Client: The target is a TfoX N-terminal domain-containing protein from Alphaproteobacteria: MAQPWLNELSELVEGLTGSGVDREKITCKHFFSGAAAYVGGQIFMSLSPAGLALKLPEVDCVTLMADGGKPLKYFAKSPVKKGYVVLPDKVGKDNEQLHGWISRSLGHVDQTITNAKEIS

The starting binder is a nanobody, numbered sequentially along its chain: EVQLVESGGGLVQAGGSLRLSCAASGSIENITFVGWYRQAPGKQRVVVASIGIFDRLYYSNSVKGRFTISRDNAKNTVYLQMNSLKPEDTAVYYCWLSFRNGREYWGQGTQVTVSS

Computed backbone of the complex, before any changes:
């Protein structure tokens, strides 16, 4: 079975060892035409023909879009997926920036889960 | 429309080398992934090597250190340099491209046979 997206996404997650990320919290699975990484049952990162997309706070999405990032559409006719940004090549080819943004996305989604559980 | 043509396969003695080529007949702008797969007799087709997002390289454990994937964007061609070949590398080798719009293309395959 051809699964380049899941394999590549898993390699990205395994490469975060030196970044202080708790990889044991992360699960990678197939997702539509690609793969997604999950923390606490929620997606924070996806890899597909559209590129590598991160779920981030709006201010960070705006920052990355100013740097060449793009809104995420999983399919050509789909609406833009809110809260996600497709990482620009310049950022993704710089391992320090790549790992920093992945860590920021993971922390964002993990914190959002913690906050939701405490609002009751 | 894109067609992929593999070449460079053949019969080689163990320890030898081959270089496979995969030439695309049309523009390969906006590709997200290019890879080499192989199918040994009685086995499923599996990935051997790829160039993915941000030009990241992948090699299966069985070929790490022996095979090198590369591409020449000016010629729309992808290569697989195979060194220190073993009989276990005997298979039909296929190239595969995936475009950002989700379209994907396979080559016809080229036979590699490594004799002991």
């Amino acid at each position: 079975m051809a699964q380049p997206w899941l394999n590549e996404l898993s390699e990205l997650v395994e490469g975060l060892t030196g970044s202080g990320v708790d990889r044991e919290k992360i699960t990678c699975k197939h997702f539509f035409s690609g793969a997604a990484a999950y923390v606490g049952g929620q997606i924070f990162m996806s890899l597909s023909p559209a590129g590598l997309a991160l779920k981030l706070p709006e201010v960070d999405c705006v920052t990355l879009m100013a740097d060449g990032g793009k809104p995420l559409k999983y399919f050509a006719k789909s609406p833009v997926k809110k809260g996600y940004v497709v990482l620009p090549d310049k950022v993704g080819k710089d391992n320090e920036q790549l790992h920093g943004w992945i860590s920021r996305s993971l922390g964002h989604v993990d914190q959002t889960i913690t906050n939701a559980k405490e609002i009751s | 429309e894109v067609q992929l043509v593999e070449s460079g396969g053949g019969l080689v003695q163990a320890g030898g080398s081959l270089r496979l080529s995969c030439a695309a007949s049309g523009s390969i702008e906006n590709i997200t992934f290019v890879g080499w797969y192989r199918q040994a007799p009685g086995k499923q087709r599996v990935v051997v090597a790829s160039i993915g997002i941000f030009d990241r390289l992948y090699y299966s454990n069985s070929v790490k250190g022996r095979f090198t994937i590369s591409r020449d964007n000016a010629k729309n061609t992808v290569y697989l340099q195979m060194n220190s070949l073993k009989p276990e590398d005997t298979a039909v080798y296929y190239c595969w491209l995936s475009f950002r719009n989700g379209r994907e293309y396979w080559g016809q395959g080229t036979q590699v046979t490594v004799s002991s």

Consultant: Every structure and binding outcome here is predicted by modelling the two proteins together, and none is measured.

Client: The first mutant swaps the binder's G52 in CDR2 and F99 in CDR3, which graze the target's E8 and P49 respectively. Is binding lower or higher after G52N and F99L?

Consultant: Much lower, by prediction, and the nanobody finds no dependable pose. Position 52 may lack room for a side chain, but the effects of the two swaps can't be separated.

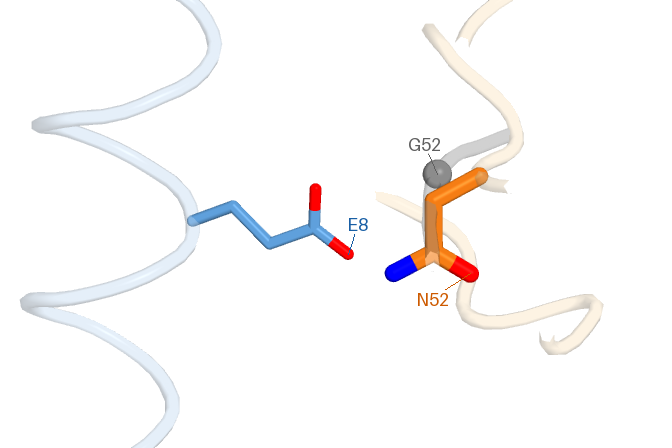
G52N laid onto the earlier design's pose near target E8, with the old residue in gray, the new in orange and the target's residues in blue. Throughout, dashed lines are the polar contacts of just the one model drawn; the text counts only contacts that most of the models share.

Client: In CDR3, R100 forms a salt bridge with the target's D89. Does R100Y confer improved recognition?

Consultant: No, predicted recognition worsens sharply, and no reliable complex emerges. Tyrosine has no positive charge to pair with aspartate, so this baseline may lean on that salt bridge.

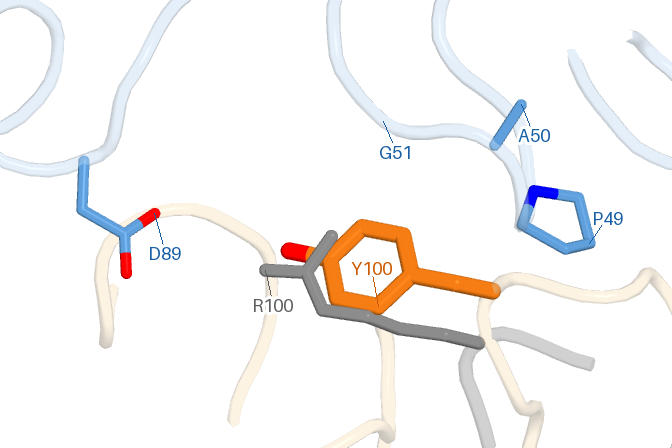
R100Y beside target residues P49, A50, G51 and D89.

Client: In CDR1, T32 rests against the target's W5 and P49 and hydrogen-bonds to the P49 backbone, while F33 lies on the target's P4 and W5. Is T32D with F33G an upgrade or a downgrade?

Consultant: A large predicted downgrade, with no settled placement. Glycine strips away a nonpolar side chain, and aspartate brings charge to a patch of proline and tryptophan rings. Either could be responsible.

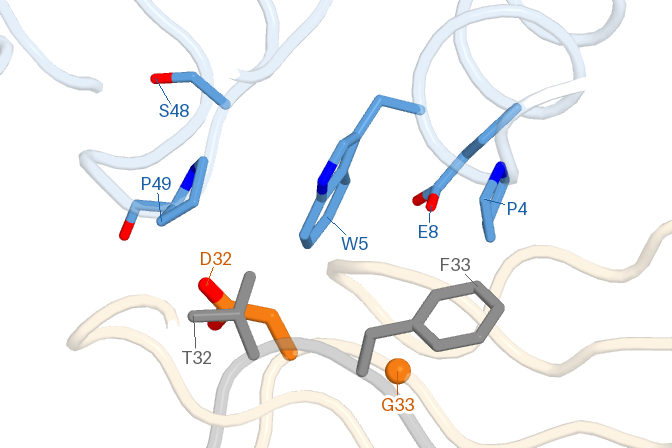
T32D and F33G with target residues P4, W5, E8, S48 and P49.

Client: R56 in CDR2 leans on the target's L12. What's the binding verdict on R56L?

Consultant: Unfavorable: much weaker predicted binding, without a convincing pose. Leucine against leucine sounds reasonable, but arginine's reach and polar tip probably matter here, with the target's acidic E8 nearby.

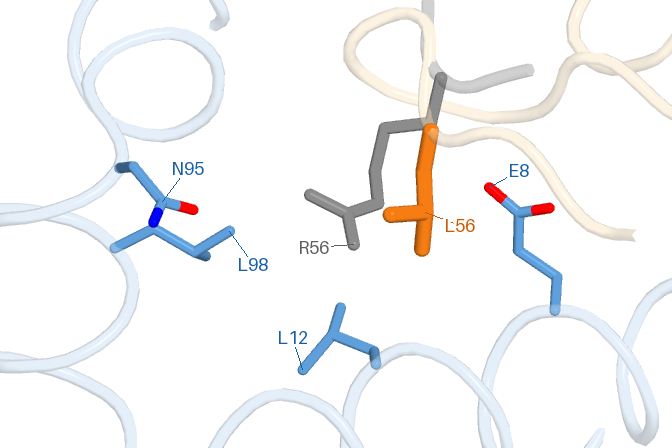
R56L among target residues E8, L12, N95 and L98.

Client: Back to the binder's G52 and F99, with their faint contacts to target E8 and P49. Would G52F with F99Y make the binder better?

Consultant: Probably not; it looks far worse in the model, which can't place it with any certainty. F99Y adds only a hydroxyl, so I suspect the ring at position 52, though this pair doesn't prove it.

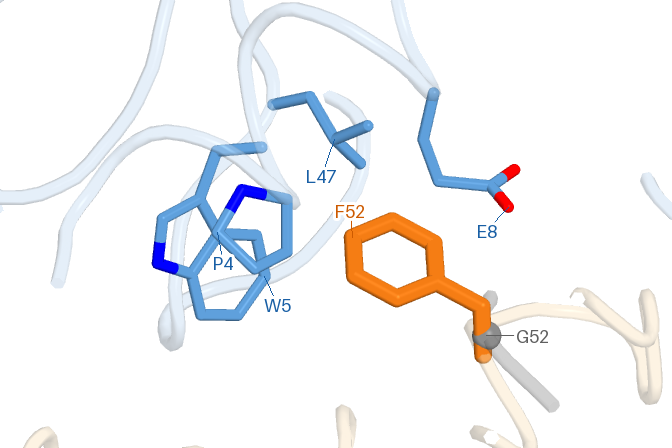
G52F with target residues P4, W5, E8 and L47.

Client: The binder's T32 touches target W5 and P49 and has that backbone hydrogen bond. Does T32M alone improve binding?

Consultant: No, it makes predicted binding worse. M32 still meets the target's W5 but loses both the packing and the hydrogen bond with P49. A long side chain may fit this spot poorly. The starting design remains the baseline.

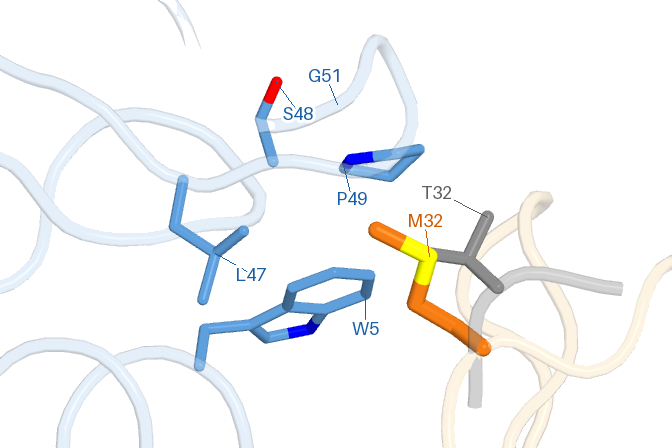
T32M near target residues W5, L47, S48, P49 and G51.

Client: Y58 in CDR2 only brushes the target's E11, and N101 in CDR3 has no lasting contact. Is binding lower or higher after Y58W and N101G?

Consultant: Higher, in the prediction, so both swaps enter the baseline. W58 lies against N7 and E11 on a target helix, and G101 just reaches the target's P49. The larger ring may cover the helix better, or glycine may let CDR3 settle closer. The gain comes even though the binder loses T32's hydrogen bond, Y37's contact with target A2 and S98's packing against target W5.

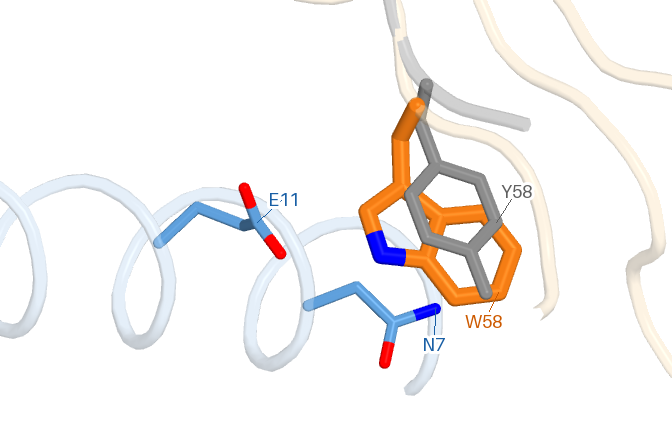
Y58W alongside target residues N7 and E11.

Client: W96 in CDR3 sits against the target's P4. Does W96L confer improved recognition on this new baseline?

Consultant: No, computed recognition worsens greatly, leaving no trustworthy pose. Proline stacks well on a broad aromatic face, and the smaller, branched leucine probably can't supply that surface.

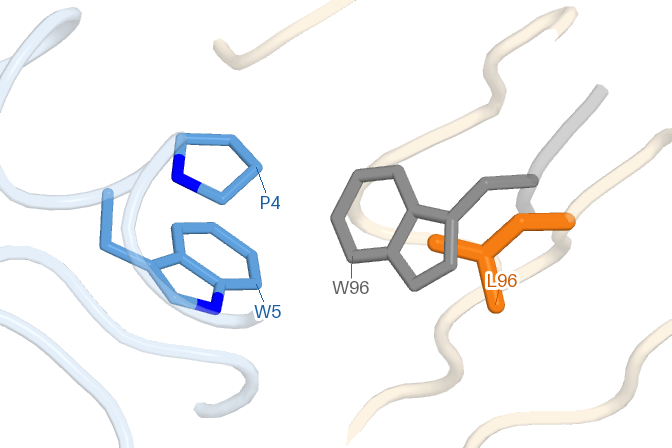
W96L next to target residues P4 and W5.

Client: The binder's T32 now rests on target W5. I53 in CDR2 contacts the target's L47, G51 and L52, and its backbone hydrogen-bonds to target E8. Is T32V with I53F an upgrade or a downgrade?

Consultant: Neither; it's a predicted sideways move, and the baseline stays. V32 keeps the W5 contact. F53 retains the backbone bond and spreads over the target's W5, L47, S48, P49 and G51, leaving L52. Both positions seem to tolerate these nonpolar replacements, but the wider footprint brings no evident gain.

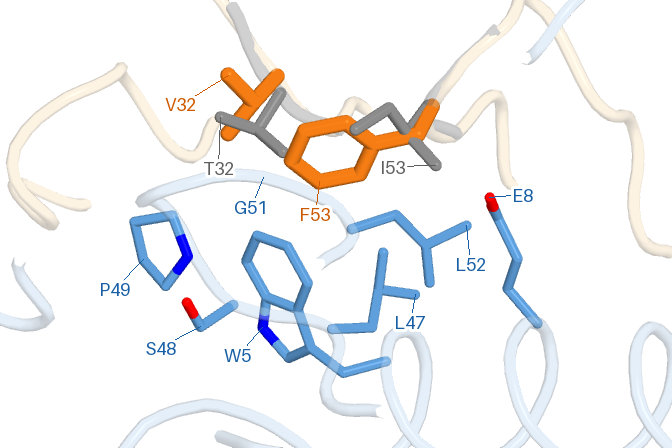
I53F and T32V with target residues including W5, E8, L47, P49 and G51.

Client: The binder's G52 still just skims target E8. What's the binding verdict on G52I by itself?

Consultant: Unfavorable: far weaker modelled binding, with no clear docking arrangement. This time the loss belongs to position 52 alone. Glycine may be needed for its tiny size or for a backbone shape that other residues resist.

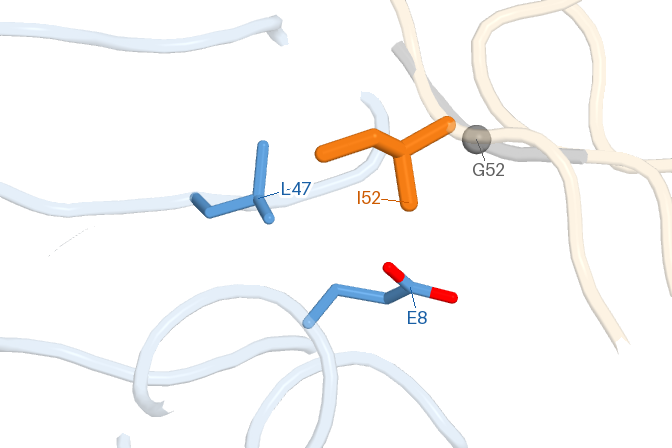
G52I beside target residues E8 and L47.

Client: In this baseline, the binder's R56 lies along target E8 and L12 and hydrogen-bonds to target N95. E104 in CDR3 hardly reaches the target's M1. Would R56H with E104D make the binder better?

Consultant: Probably not; the prediction looks much worse. H56 contacts the target's E8 and E11 but gives up L12 and N95, and D104 has no steady partner. The binder's S98 regains its packing against target W5, which doesn't compensate. Histidine's shorter reach is the likelier cause, in line with R56L, although E104D may contribute.

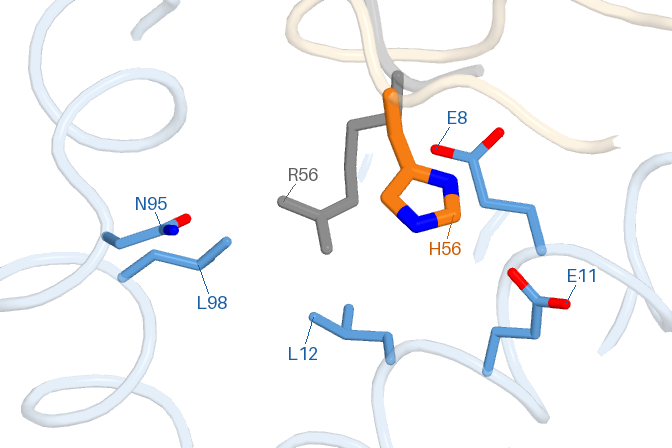
R56H among target residues E8, E11, L12, N95 and L98.

Client: The binder's F33 nestles among target P4, W5, E8 and L47, while S98 in CDR3 only grazes W5. Does F33Y with S98Y improve binding?

Consultant: No, it makes predicted binding far worse. Y33 keeps P4, W5 and E8 and adds a hydrogen bond to E8, but loses L47. Y98 meets the target's W5 and P49. Elsewhere, the binder's Y37 gains a hydrogen bond to the backbone of target A2, and R56 comes off target E8. These contacts don't explain so large a drop; crowding around W5 is one guess.

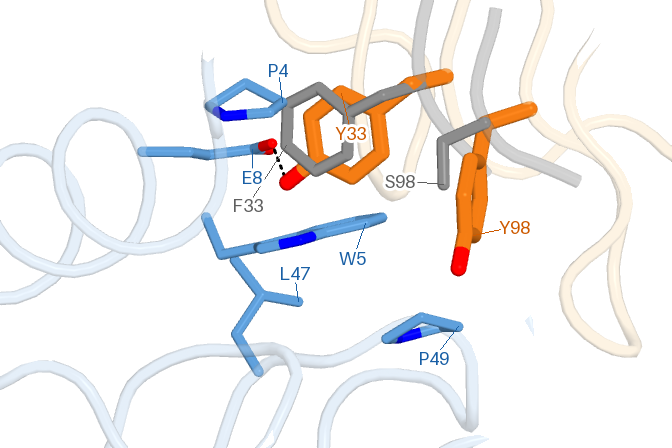
F33Y and S98Y with target residues P4, W5, E8, L47 and P49.

Client: Staying in CDR1, T32 touches target W5, and F33 touches target P4, W5, E8 and L47. Is binding lower or higher after T32A and F33M?

Consultant: Higher, as computed, and both swaps join the baseline. A32 contacts the target's W5 and P49, while M33 holds just P4 and W5. A small residue beside a flexible nonpolar one may fit those rings more comfortably, but neither swap can take the credit alone.

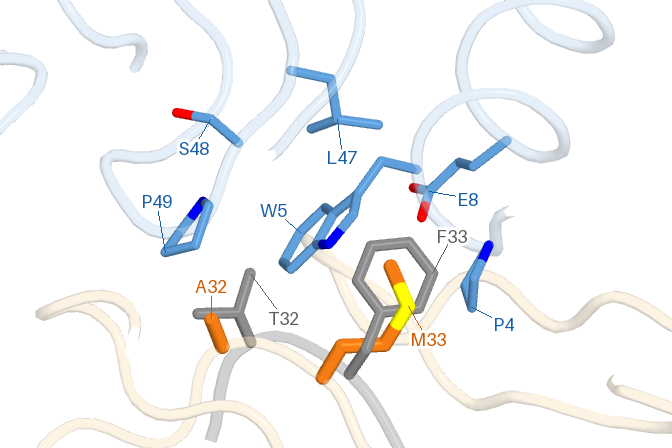
F33M and T32A near target residues P4, W5, E8, L47, S48 and P49.

Client: Now the binder's M33 rests on target P4 and W5, and F54 in CDR2 tucks against target L52, D89, G92 and K93. Does M33R with F54R confer improved recognition?

Consultant: No, predicted recognition worsens severely, and the complex has no well-defined pose. Acidic target residues lie near both sites, but placing charges where nonpolar side chains were packed probably costs more than any attraction repays.

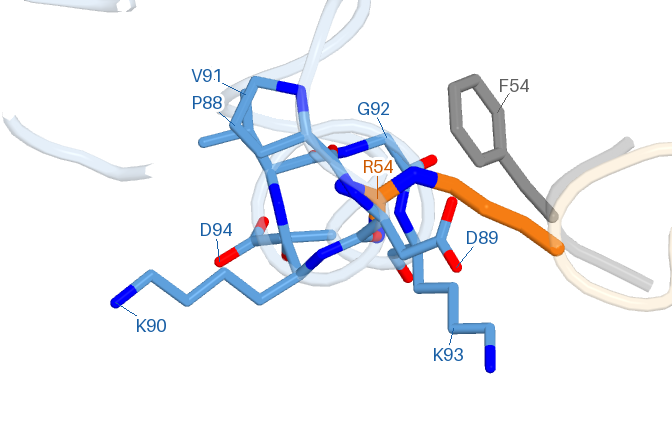
F54R laid onto the earlier design's pose, with target residues P88 through D94.

Client: S50 in CDR2 lightly touches target P4, and the binder's F54 has those same contacts with target L52, D89, G92 and K93. Is S50T with F54D an upgrade or a downgrade?

Consultant: A steep downgrade in the model, again without a reliable placement. Aspartate removes the ring and puts a negative charge near the target's D89. That seems more disruptive than threonine's extra methyl group, though the two aren't tested apart.

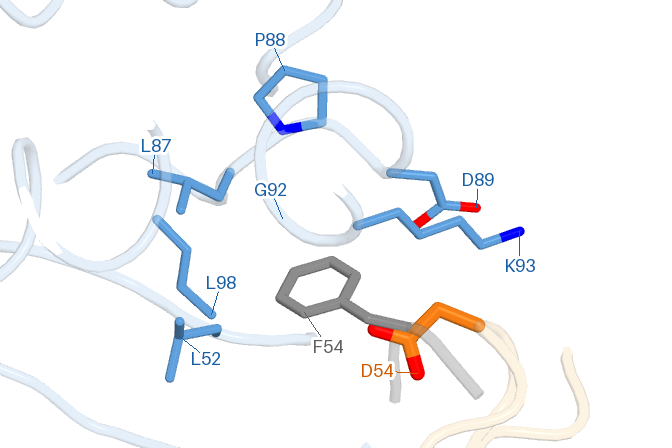
F54D laid onto the earlier design's pose, with target residues including L52, L87, D89, G92 and K93.

Client: The binder's R56 contacts target E8 and L12 and bonds to N95, while its W96 now covers target P4 and W5. What's the binding verdict on R56S with W96M?

Consultant: Unfavorable: binding is expected to be much weaker, and no credible pose appears. Serine is probably too short to replace arginine, and methionine lacks tryptophan's flat face. Both positions also fare badly with a lone leucine swap, so either could account for this.

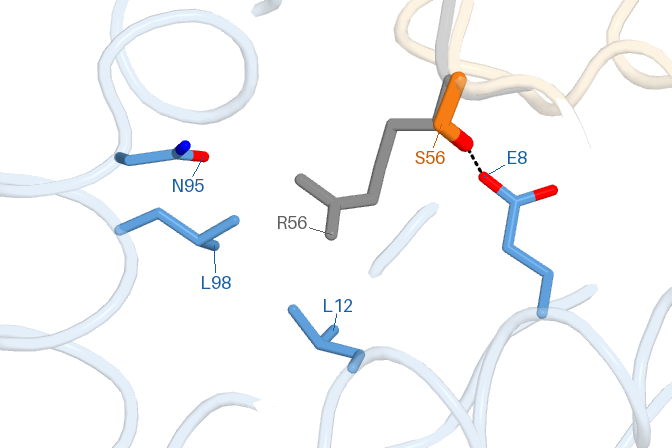
R56S with target residues E8, L12, N95 and L98.

Client: With A32 and M33 in the baseline, the binder's G52 still makes only glancing contact with target E8. Would G52I make this binder better?

Consultant: Probably not; it again looks far worse in the prediction. There is a pose this time, in which I52 presses against target E8 while the binder's R56 loses target L12. The added bulk may push neighboring parts of CDR2 out of position.

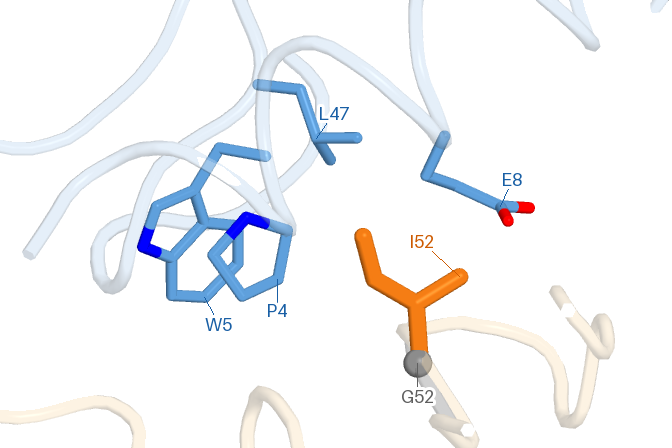
G52I near target residues P4, W5, E8 and L47.

Client: In the current baseline, the binder's R100 only brushes target P49, A50 and D89. Does R100Y improve binding here?

Consultant: Yes, predicted binding improves, and the swap is kept. Y100 lies against the target's G51, and the binder's G101 forms a backbone-to-backbone hydrogen bond with target P49. Framework residue V47 picks up target Q3, and I53 picks up target W5, although the binder's A32 loses P49 and its R56 loses L12.

The same swap is very damaging in the starting design, where arginine holds a salt bridge. Here that bridge is already absent, so there is probably less to lose, and the neighboring glycine may help the loop accommodate the ring.

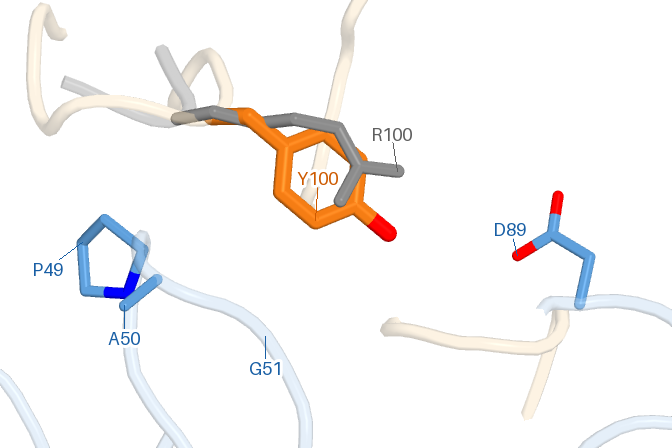
R100Y with target residues P49, A50, G51 and D89.

Client: Which design is best overall?

Consultant: The one carrying T32A, F33M, Y58W, R100Y and N101G. It is predicted to be far better than the start, with a confidently modelled interface. Its sequence is: EVQLVESGGGLVQAGGSLRLSCAASGSIENIAMVGWYRQAPGKQRVVVASIGIFDRLWYSNSVKGRFTISRDNAKNTVYLQMNSLKPEDTAVYYCWLSFYGGREYWGQGTQVTVSS

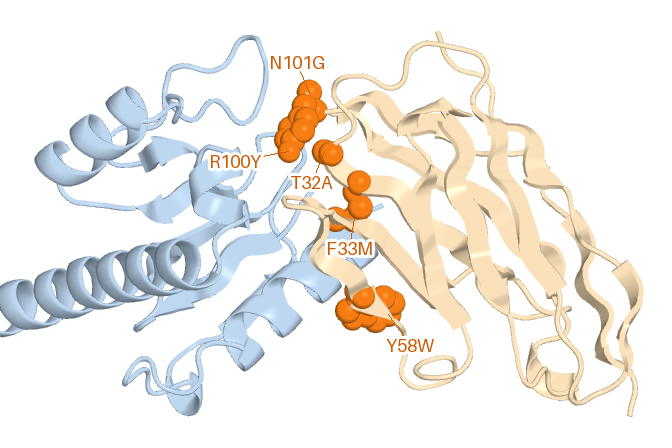
The whole final complex, with the target in pale blue, the binder in pale orange and the side chains that differ from the start as orange spheres.

Client: So what does this target want from a binder?

Consultant: The predictions favor nonpolar cover for the target's P4 and W5. The binder supplies it with tryptophan at 96, a small residue at 32 and methionine at 33, supported by framework Y37 and V47. A hydrophobic side chain at 53, either isoleucine or phenylalanine, extends that cover to the target's L47 and G51.

Elsewhere in CDR2, they favor glycine at 52, phenylalanine at 54 against target L52, L87, D89, G92 and K93, a long arginine at 56 reaching target N95, and tryptophan at 58 over target N7 and E11. The binder's S50 hydrogen-bonds to target E8 and its D55 forms a salt bridge with target K93, though no mutant isolates either. In CDR3, tyrosine at 100 is favored in the design that already has A32, M33, W58 and G101.

The predictions argue against adding a side chain at binder position 52, shortening 56 or 96, or putting a long residue at 32. Less directly, because those swaps come in pairs, they discourage charge at 32, 33 or 54 and tyrosines together at 33 and 98. They favor fit over extra contacts, and what fits at position 100 depends on the rest of the binder.